Target: helix-turn-helix transcriptional regulator from Clostridiaceae (possibly one domain of it), numbered sequentially: MQTDNKKIIGANIKKARKSKSMTQLEVAEKINISRNYLSDLENGRYAPSSEKLLLLAKCLELDVNKILKQIEM
Starting nanobody, also numbered sequentially rather than by an antibody scheme: QVQLVESGGGLVQAEGSLRLSCLVSGDISSAYSIGWYRQAPGKQREFVARINILGDINYADSVRGRFTISKDNSKKTLYLQMGSLQPEDTAVYYCRLFSIGDYWGQGTQVTVSS

Computed backbone of the complex, before any changes:
């Protein structure tokens, strides 16, 4: 059974943002995207481009290899 | 569409070395990760090594310290330097580029004789 990769990525972004006590607006402004687009990513409606994943990973200190282990399966 | 072509496989004696190459027909720097997997006869395909979008490298425990992954963005090429090879390393080795799309090469056979 395949897991919805977009939802896995989104859940990790949301968890990291909340662990840093940041609002969606604060993160969106730091990486120059709309708050609505960040909400869509967190809810798994879209997968981020590699460029946006890089910016989110730097901003939120995402464990990218942990995420990849979950979605590369 | 991205295409990947592995090369450098062959027959090598135990304790020997090989260097695998993977030529990518797309932008190698724009993936979530690029890496190597392998499949031995009768076994499931398993992870070997990856480089992620941050440039961080991860290895399977079975190859850590013996294999080195690297890439050359200007040549659109991913490498796997394999050292201290053992018969258990015998497998077809696959290159993978993973992002929104998921692309695999055709594989290259590595055979390590005792």
């Amino acid at each position: 059974m395949q897991t919805d990769n977009k939802k896995i990525i989104g859940a990790n972004i949301k968890k990291a943002r909340k662990s840093k006590s940041m609002t969606q607006l604060e993160v969106a402004e730091k990486i120059n995207i709309s708050r609505n687009y960040l909400s869509d990513l967190e809810n798994g409606r879209y997968a981020p481009s590699s460029e946006k994943l890089l910016l989110l990973a730097k901003c939120l200190e995402l464990d990218v290899n942990k995420i990849l282990k979950q979605i590369e399966m | 569409q991205v295409q990947l072509v592995e090369s450098g496989g062959g027959l090598v004696q135990a304790e020997g070395s090989l260097r695998l190459s993977c030529l990518v027909s797309g932008d190698i720097s724009s993936a979530y990760s690029i890496g190597w997997y392998r499949q031995a006869p009768g076994k499931q395909r398993e992870f070997v090594a990856r480089i992620n979008i941050l440039g961080d490298i991860n290895y399977a425990d079975s190859v850590r310290g013996r294999f080195t992954i690297s890439k050359d963005n200007s040549k659109k090429t991913l490498y796997l330097q394999m050292g201290s090879l053992q018969p258990e390393d015998t497998a077809v080795y696959y290159c993978r580029l993973f992002s929104i799309g998921d692309y695999w090469g055709q594989g290259t056979q590595v055979t390590v004789s005792s």

Structures and outcomes alike are computed, not measured: the effect of each mutation is read from how favorably a structure prediction model rates the interface.

## Step 1: Leu54→Arg + Ser99→Lys

Problem: Leu54 is in CDR2 and Ser99 in CDR3. What happens when both become long and positively charged?

Solution: The variant is predicted to bind much worse than the parent sequence, here the starting design, which stays in place. In the parent, Leu54 packs against the target's Leu54, Ala57, Lys58 and Val64, while Ser99 only grazes the target's Ser50. With both changed, the model no longer places the nanobody reliably, so there are no new contacts to read. A likely factor is that Arg54 brings charge to a mostly greasy patch, next to the target's own positive Lys58. The two mutations are not separated here.

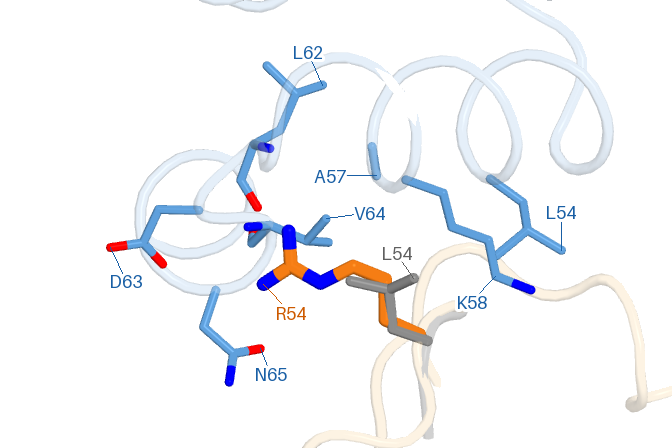
Leu54→Arg laid onto the parent's pose, with the old side chain gray, the new one orange and target residues including Leu54, Ala57, Lys58 and Val64 in blue. Each close-up shows one of several predicted models, with close polar atoms joined by dashes; the text follows the consensus of the predictions, so the two can differ.

## Step 2: Ala31→Gly + Ile100→Leu

Problem: Ala31 in CDR1 loses its methyl group, and Ile100 in CDR3 is swapped for its isomer, leucine. Can such small changes matter?

Solution: By the score this pair is far inferior, and the parent sequence is kept. Neither original residue does much at the interface: Ala31 lies at the edge of the target's Ser50, and Ile100 makes only slight contact with the target's Ala47 and Pro48. The variant has no dependable predicted pose, and such light contacts do not explain so large a drop. Glycine does make a backbone more flexible, which may contribute.

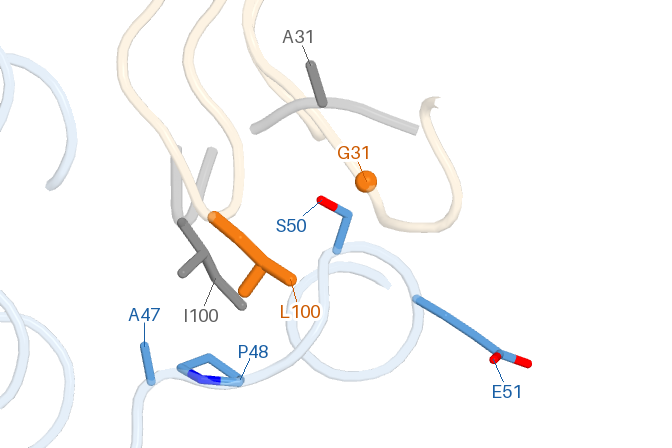
Ile100→Leu and Ala31→Gly laid onto the parent's pose, near the target's Ala47, Pro48 and Ser50.

## Step 3: Leu54→Tyr + Arg96→Leu

Problem: CDR2 Leu54 becomes a larger aromatic, and CDR3 Arg96 gives up its charge for a greasy side chain. Does the interface tolerate the exchange?

Solution: Predicted affinity decreases sharply, so neither mutation is carried forward. The parent's Leu54 fills the patch formed by the target's Leu54, Ala57, Lys58 and Val64. Its Arg96 side chain hydrogen-bonds to the backbone of the target's Glu72 and packs against that residue. The model finds no trustworthy placement for the variant. Leucine at 96 cannot form a side-chain hydrogen bond or offer a positive charge to Glu72, which probably hurts, though the share due to Tyr54 remains unknown.

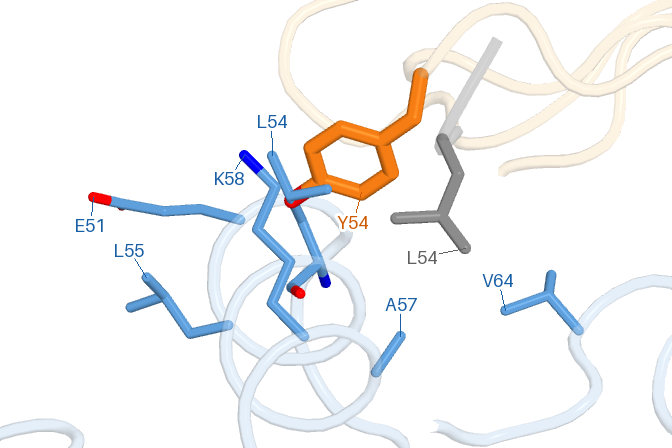
Leu54→Tyr laid onto the parent's pose, with the target's Leu54, Ala57, Lys58 and Val64 among the residues drawn.

## Step 4: Ala31→Leu + Tyr32→Ile + Arg50→Phe

Problem: Two neighbors in CDR1 and one residue in CDR2 all turn greasy. Is more hydrophobic surface what this target rewards?

Solution: This triple mutant is a much poorer predicted binder, and the parent sequence remains. Before the change, Tyr32 hydrogen-bonds to the backbone of the target's Pro48 and packs against its Ser50, Leu53 and Leu68. Arg50 forms a salt bridge with the target's Glu72 and leans on Leu68, while Ala31 contributes little. Afterward the predicted pose is too uncertain to list contacts. Isoleucine and phenylalanine cannot replace the lost side-chain hydrogen bond and salt bridge, a plausible reason for the drop, but three mutations arrive together.

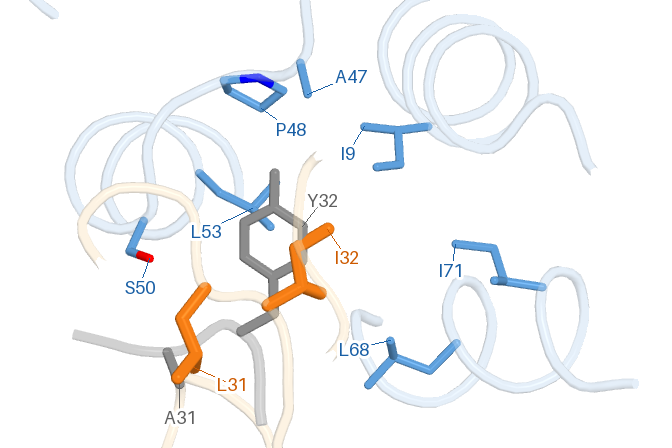
Tyr32→Ile and Ala31→Leu, with target residues including Pro48, Ser50, Leu53 and Leu68.

## Step 5: Ser33→Thr + Asn58→Arg

Problem: Ser33 in CDR1 gains one methyl group, and Asn58 in CDR2 becomes a long, positive arginine. Does the pair help or harm?

Solution: It is predicted to diminish binding strongly, and it is dropped. Ser33 starts with a hydrogen bond to the target's Glu72; Thr33 merely packs against that residue. Asn58, at first only skirting the target's Asn65, becomes an arginine that forms a salt bridge with Glu72 but also sits close to the positive Lys69. Elsewhere, Tyr37 loses its hydrogen bond to Glu72, Arg50 its packing on Leu68, and Asn52 its packing on Val64. The new salt bridge may be offset by repulsion from Lys69 and by these losses.

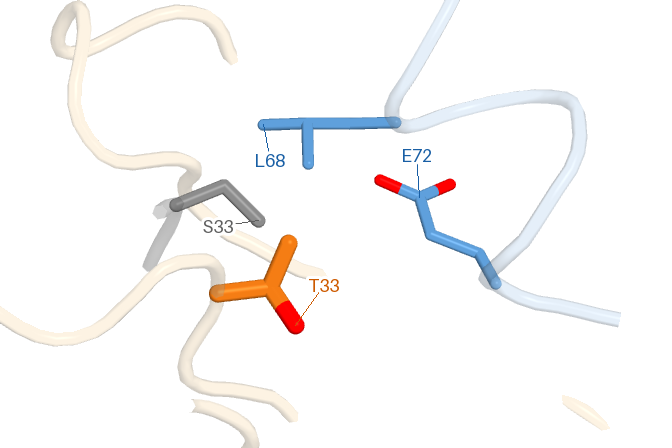
Ser33→Thr beside the target's Leu68 and Glu72.

## Step 6: Ser33→Gly + Asn52→Lys

Problem: CDR1 Ser33 loses its side chain, while CDR2 Asn52 becomes a positive lysine. Which way does the balance tip?

Solution: The variant is far inferior by the score, leaving the parent sequence unchanged. Gly33 has no side chain to keep Ser33's hydrogen bond to the target's Glu72. Asn52 had packed against the target's Val64 and hydrogen-bonded to Asn65; Lys52 instead packs against Leu68 and forms a salt bridge with Glu72. The whole pose shifts, giving Tyr32 a contact with the target's Ile9 and Ile100 one with Asn5, but costing Tyr37 its hydrogen bond to Glu72 and Arg50 its packing on Leu68. One new salt bridge apparently does not repay that rearrangement.

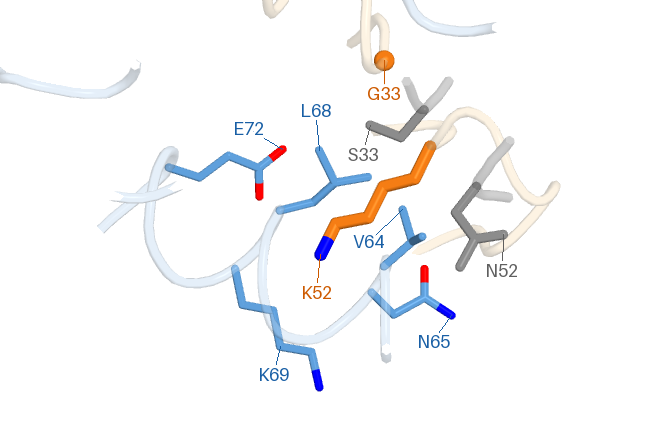
Asn52→Lys and Ser33→Gly, with the target's Val64, Asn65, Leu68, Lys69 and Glu72.

## Step 7: Ser99→Gly + Ile100→Leu

Problem: Two adjacent CDR3 residues change: Ser99 loses its side chain, and Ile100 becomes leucine. What does this do to the loop's contacts?

Solution: The pair is predicted to bind better, and both mutations enter the new parent sequence. Ile100 had made only glancing contact with the target's Ala47 and Pro48, whereas Leu100 packs firmly against Ala47. Gly99 trades a faint touch on Ser50 for one on Met1. Nearby, the backbone hydrogen bond to the target's Ser50 passes from Ser30 to Ser29, and Ile53 also comes to rest on Ser50. Better greasy contact at Ala47 is a reasonable explanation, but the two mutations share the credit.

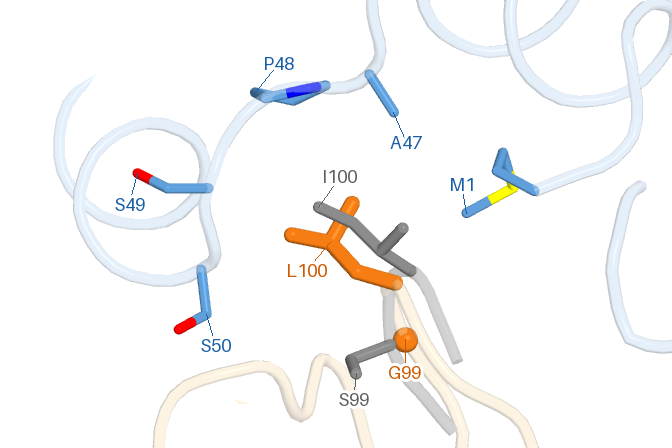
Ile100→Leu and Ser99→Gly near the target's Met1, Ala47, Pro48, Ser49 and Ser50.

## Step 8: Leu54→Tyr + Asp56→Arg

Problem: In CDR2, Leu54 becomes aromatic and Asp56 switches from negative to positive. Can the loop absorb both?

Solution: Predicted affinity falls steeply, and the parent sequence stands. Tyr54 still packs against the target's Leu54, Ala57 and Val64, losing only Lys58, and Arg56 packs against Asn65, which Asp56 had hardly met. The damage appears next door: Asn52 loses both its packing on the target's Val64 and its hydrogen bond to Asn65, and Arg50 no longer packs against Leu68. Two larger side chains may crowd this loop, though the contacts do not say which one is responsible.

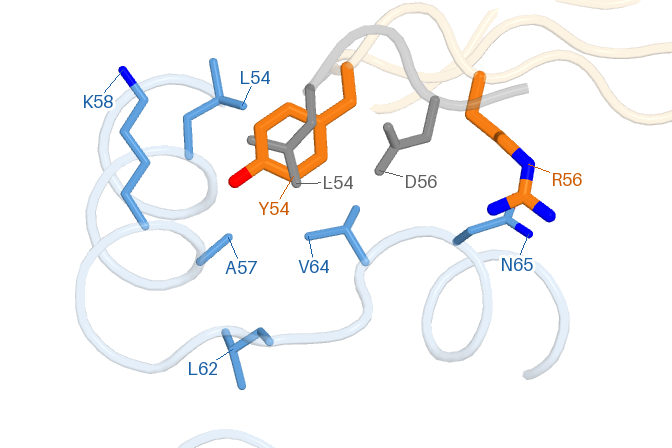
Leu54→Tyr and Asp56→Arg, with target residues including Leu54, Ala57, Lys58, Val64 and Asn65.

## Step 9: Ala31→Asn + Asn52→Ile

Problem: CDR1 Ala31 becomes polar while CDR2 Asn52 becomes greasy. Does moving polarity between the loops pay?

Solution: This is a far poorer predicted binder, so the parent sequence is retained. Asn52 uses both sides of its character, packing against the target's Val64 and hydrogen-bonding to Asn65; Ala31 makes only marginal contact with Ser50. No reliable pose emerges for the variant. Isoleucine could still pack but cannot hydrogen-bond through its side chain, which may be part of the loss. The effect of Asn31 cannot be told apart.

## Step 10: Ser29→Asp + Leu54→Gln + Leu100→Tyr

Problem: One residue changes in each CDR: Ser29 gains a negative charge, Leu54 becomes a polar amide, and Leu100 becomes aromatic. What is the combined effect?

Solution: The triple mutant is predicted to bind much worse and goes no further. In the parent, Ser29 provides a backbone hydrogen bond to the target's Ser50, Leu54 covers the patch of Leu54, Ala57, Lys58 and Val64, and Leu100 packs against Ala47. With all three altered, the modelled complex is not dependable. Polar glutamine is a weak match for a mainly greasy patch, a likely contributor, but the individual effects are hidden.

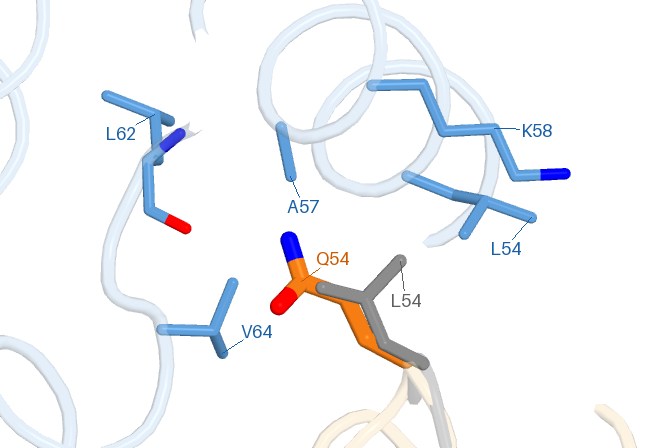
Leu54→Gln laid onto the parent's pose, with the target's Leu54, Ala57, Lys58, Leu62 and Val64.

## Step 11: Ser33→Arg + Ile57→Phe

Problem: CDR1 Ser33 becomes a long positive arginine, and CDR2 Ile57 a bulkier phenylalanine. Does a charge aimed at an acidic residue help?

Solution: By the score the variant is greatly inferior, and the parent sequence is kept. Arg33 does form a salt bridge with the target's Glu72, replacing serine's hydrogen bond, and packs against Leu68 and Glu72. Phe57 loses even the slight contact Ile57 had with Asn65. Ile53 gains packing on the target's Leu53 and Val64, but Tyr32 loses Met1, Arg50 loses Leu68 and Asn52 loses Val64. Arg50 already serves Glu72, so a second arginine may be redundant as well as bulky.

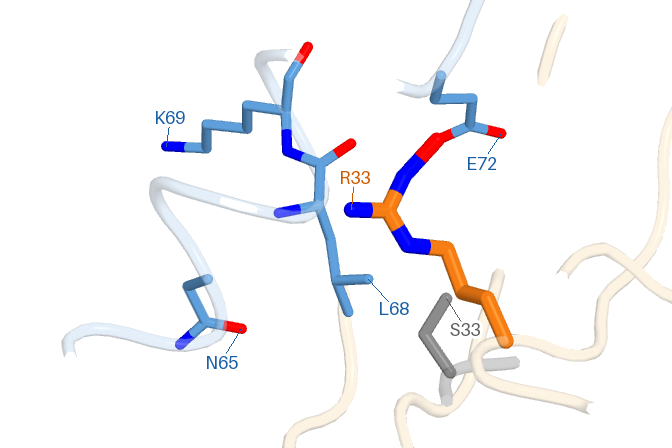
Ser33→Arg, with the target's Asn65, Leu68, Lys69 and Glu72.

## Step 12: Ser33→Thr + Phe98→Leu

Problem: Ser33 in CDR1 gains a methyl group, and Phe98 in CDR3 loses its aromatic ring. How well do these near relatives substitute?

Solution: Poorly: the pair is predicted to weaken binding a great deal, and the parent sequence remains. Thr33 packs against the target's Leu68 but loses serine's hydrogen bond to Glu72. Leu98 keeps the contacts with Ile71 and Glu72 but gives up Leu68. Arg50 also loses Leu68, and Leu54 loses Ala57 and Lys58, while Ile53 gains only Leu53. The smaller, nonaromatic side chain at 98 probably covers less of the target, though Thr33 may matter just as much.

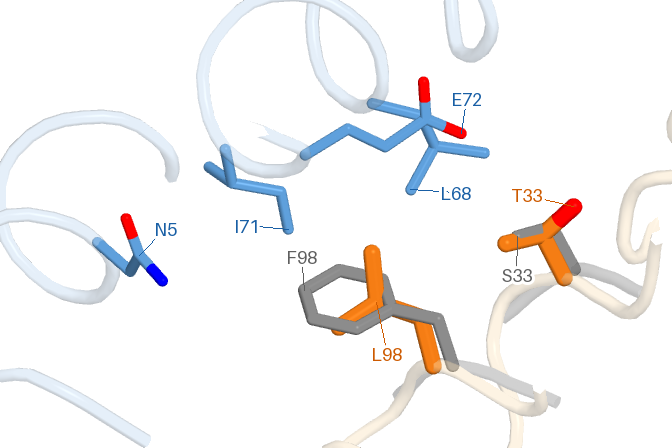
Phe98→Leu and Ser33→Thr, with the target's Asn5, Leu68, Ile71 and Glu72.

## Step 13: Ser30→Asn + Ile57→Thr

Problem: Ser30 in CDR1 becomes a longer polar residue, and Ile57 in CDR2 becomes smaller and polar. Do these rim positions have anything to offer?

Solution: Predicted affinity increases, and both mutations join the parent sequence. The visible changes are small. Asn30 lightly meets the target's Ser49 as well as Ser50, where Ser30 reached only Ser50, and Thr57 stays as loosely placed near Asn65 as Ile57 was. A polar side chain suits the two target serines, but the contacts do not really account for the gain or divide it between the mutations.

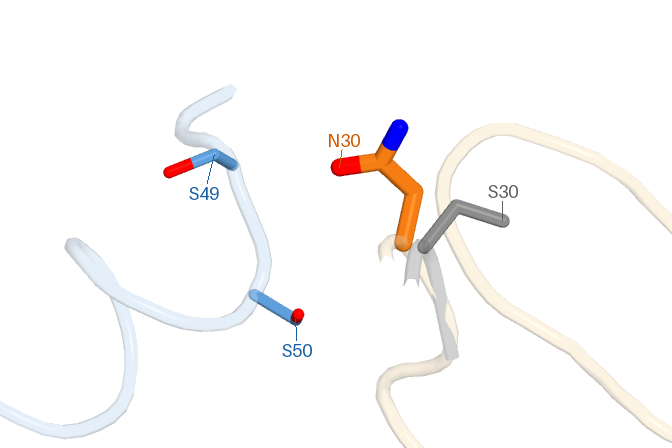
Ser30→Asn beside the target's Ser49 and Ser50.

## Step 14: Ser33→Leu + Leu54→Thr

Problem: CDR1 Ser33 turns greasy, and CDR2 Leu54 becomes shorter and partly polar. Is the exchange neutral?

Solution: No, the variant is a much poorer predicted binder and is set aside. Leu33 keeps its packing on the target's Leu68 but cannot make serine's hydrogen bond to Glu72. Thr54 holds on to Val64 alone, giving up Leu54, Ala57 and Lys58. In addition, Arg50 loses Leu68, and Arg96 loses both its hydrogen bond to the backbone of Glu72 and its packing there. Threonine is probably too small to cover the patch that leucine fills, while the loss at 33 may add to the harm.

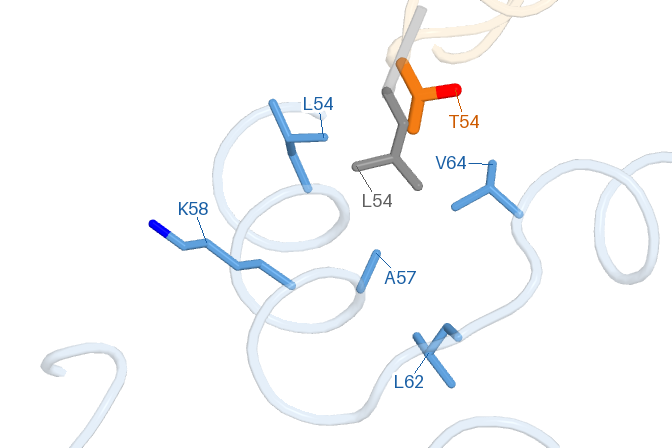
Leu54→Thr, with the target's Leu54, Ala57, Lys58, Leu62 and Val64.

## Step 15: Tyr32→Trp + Leu100→Tyr

Problem: CDR1 Tyr32 becomes the largest aromatic, and CDR3 Leu100 also becomes aromatic. Does extra reach bring extra affinity?

Solution: The pair is predicted to bind far worse, and the parent sequence is unchanged, even though the contacts multiply. Trp32 keeps the hydrogen bond to the backbone of the target's Pro48 and all of tyrosine's packing, adding Ile9, Ala47, Pro48 and Ile71. Tyr100 keeps Ala47, gains Pro48 and Ser49, and hydrogen-bonds to the backbone of Ser49. Nothing in these contacts explains the drop, a reminder that a longer list of neighbors need not mean a better prediction.

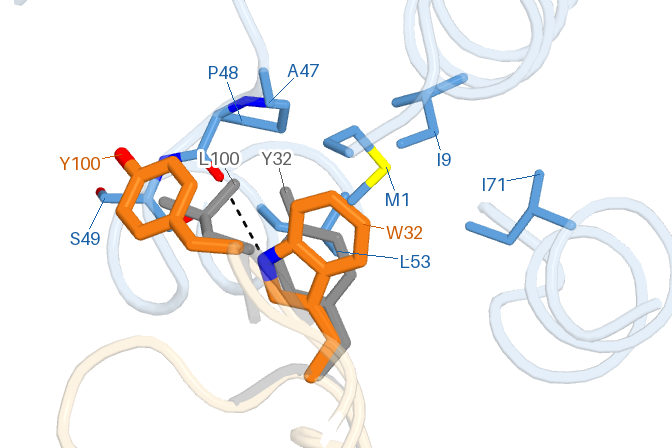
Tyr32→Trp and Leu100→Tyr, with target residues including Met1, Ile9, Ala47, Pro48 and Ser49.

## Step 16: Ala31→Ser + Asn52→Val

Problem: Ala31 in CDR1 gains a hydroxyl group, and Asn52 in CDR2 gives up its amide for a compact greasy side chain. What follows?

Solution: The variant is inferior by the score, a plain loss rather than a drastic one, and the parent sequence holds. Ser31 sits at the margin of the target's Ser50 just as Ala31 did. Val52 packs against Leu68 instead of Val64 and loses the hydrogen bond to Asn65, which Asp56 now makes instead. Ser33 and Arg50 lose their packing on Leu68, and Tyr37 its hydrogen bond to Glu72. Valine's lack of a polar group is a likely cause, with Asp56 perhaps softening the loss.

## Step 17: Ile28→Pro + Ala31→Val + Gly101→Ser

Problem: Two CDR1 residues and one in CDR3 change: Ile28 becomes rigid proline, Ala31 becomes the bulkier valine, and Gly101 gains a small polar side chain. Can residues at the margins shift the prediction?

Solution: They can: the triple mutant is superior by the score, and all three mutations pass into the new parent sequence. Pro28 and Ser101 have no lasting contact with the target, like the residues they replace, and Val31 only brushes Ser50, as Ala31 did. The change shows at Asn30, which now packs against the target's Ser49 and hydrogen-bonds through its side chain to the backbone of Ser50. Tyr32 loses its packing on Leu68. Proline may help by stiffening CDR1, but the contacts cannot confirm this or rank the three mutations.

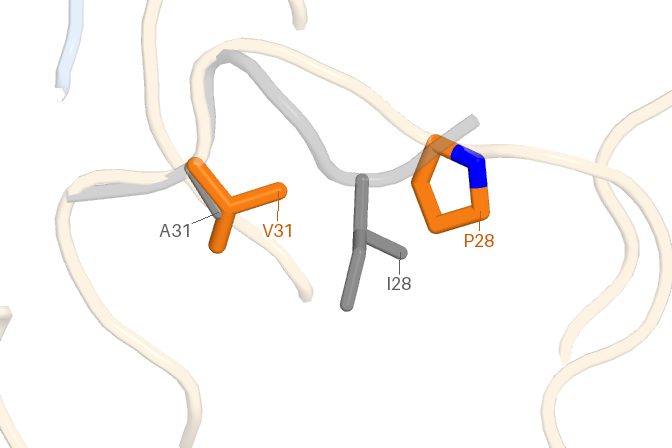
Ala31→Val and Ile28→Pro, with no target residue close enough to be drawn.

## Step 18: Tyr32→Val + Arg50→Ala

Problem: CDR1 Tyr32 and CDR2 Arg50 are both cut down to small, nonpolar side chains. How much do they carry?

Solution: A great deal, it seems: predicted affinity decreases severely, and the parent sequence stays. Tyr32 had packed against the target's Met1, Ser50 and Leu53 and hydrogen-bonded to the backbone of Pro48. Arg50 had packed against Leu68 and formed a salt bridge with Glu72. Without them the nanobody has no well-defined predicted position. Neither valine nor alanine can supply the lost side-chain hydrogen bond or charge, which probably matters, but the two losses are not told apart.

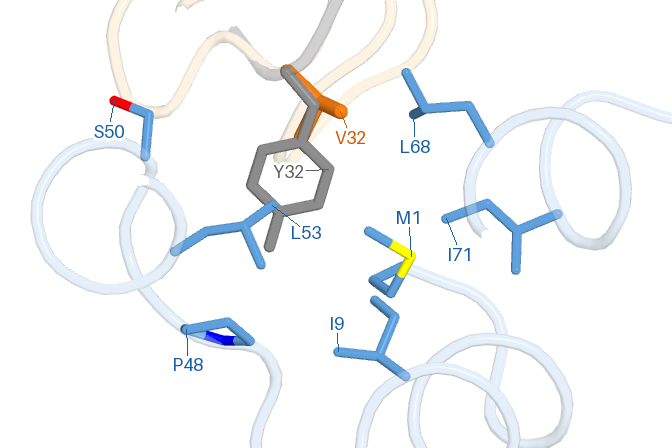
Tyr32→Val laid onto the parent's pose, with target residues including Met1, Pro48, Ser50 and Leu53.

## Step 19: Ser33→Tyr + Arg50→Ser

Problem: CDR1 Ser33 grows into tyrosine, while CDR2 Arg50 shrinks to serine. Can bulk at one position make up for its loss at another?

Solution: Not according to the model, which makes this a far poorer predicted binder; the parent sequence is kept. Tyr33 retains the hydrogen bond to the target's Glu72 and the packing on Leu68, and adds packing on Glu72. Ser50 has no steady contact, so arginine's salt bridge with Glu72 disappears. Arg96 also loses its hydrogen bond to the Glu72 backbone and its packing there, and Phe98 loses Glu72, while Tyr32 gains Leu68. Removing the positive charge opposite acidic Glu72 is the likeliest harm, though the larger residue at 33 may add to it.

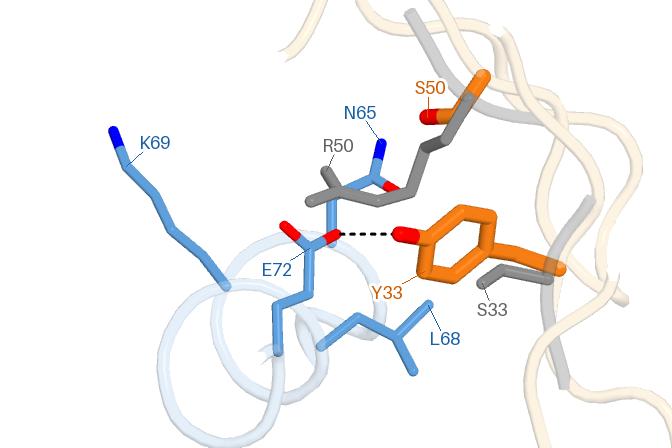
Ser33→Tyr and Arg50→Ser, with the target's Asn65, Leu68, Lys69 and Glu72.

## The best design and what the target wants

The best design is the parent sequence formed at step 17. It carries Ile28→Pro + Ser30→Asn + Ala31→Val + Ile57→Thr + Ser99→Gly + Ile100→Leu + Gly101→Ser, and is predicted to bind far better than the start.

Best design: QVQLVESGGGLVQAEGSLRLSCLVSGDPSNVYSIGWYRQAPGKQREFVARINILGDTNYADSVRGRFTISKDNSKKTLYLQMGSLQPEDTAVYYCRLFGLSDYWGQGTQVTVSS

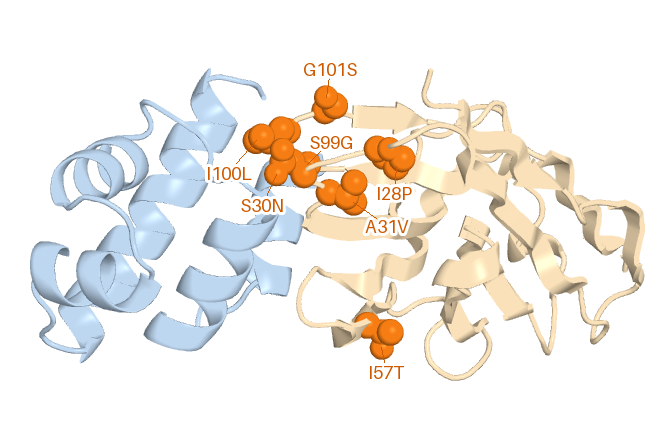
The whole final complex, with the target in pale blue, the nanobody in pale orange, and the side chains that differ from the start as orange spheres.

The predictions favor a binder that meets two kinds of surface. Around the target's Glu72 they favor positive and hydrogen-bonding groups: Arg50 for its salt bridge, Arg96 for its hydrogen bond to the backbone, and a small serine at 33. Every replacement tried at 33 scores far worse, even those that keep a hydrogen bond or form a salt bridge, but always alongside another mutation.

On the greasy patch of the target's Leu54, Ala57 and Val64, they favor leucine at 54; arginine, tyrosine, glutamine and threonine all fare far worse there, again never alone. Next to it, asparagine at 52 both packs and hydrogen-bonds, and lysine, isoleucine and valine all come with losses. Phe98 covers the target's Leu68 and Ile71, and the one test of a smaller residue there, paired with Ser33→Thr, is unfavorable.

Near the target's Met1 and residues 47 to 50, tyrosine at 32 combines packing with a hydrogen bond, and isoleucine, valine and tryptophan all appear in much weaker variants. Leucine at 100 suits Ala47 when glycine is at 99, yet the same leucine appears in a poor variant beside Gly31. Asparagine at 30 offers polar contact with Ser49 and Ser50.

What to avoid, on these predictions, is disturbing the central residues at 32, 33, 50, 52 and 54, placing positive charge near the target's Lys58 or Lys69, and trusting added bulk or added contacts by themselves. The gains all come from combined mutations, mostly at residues that touch the target lightly or not at all, so the share due to each remains open.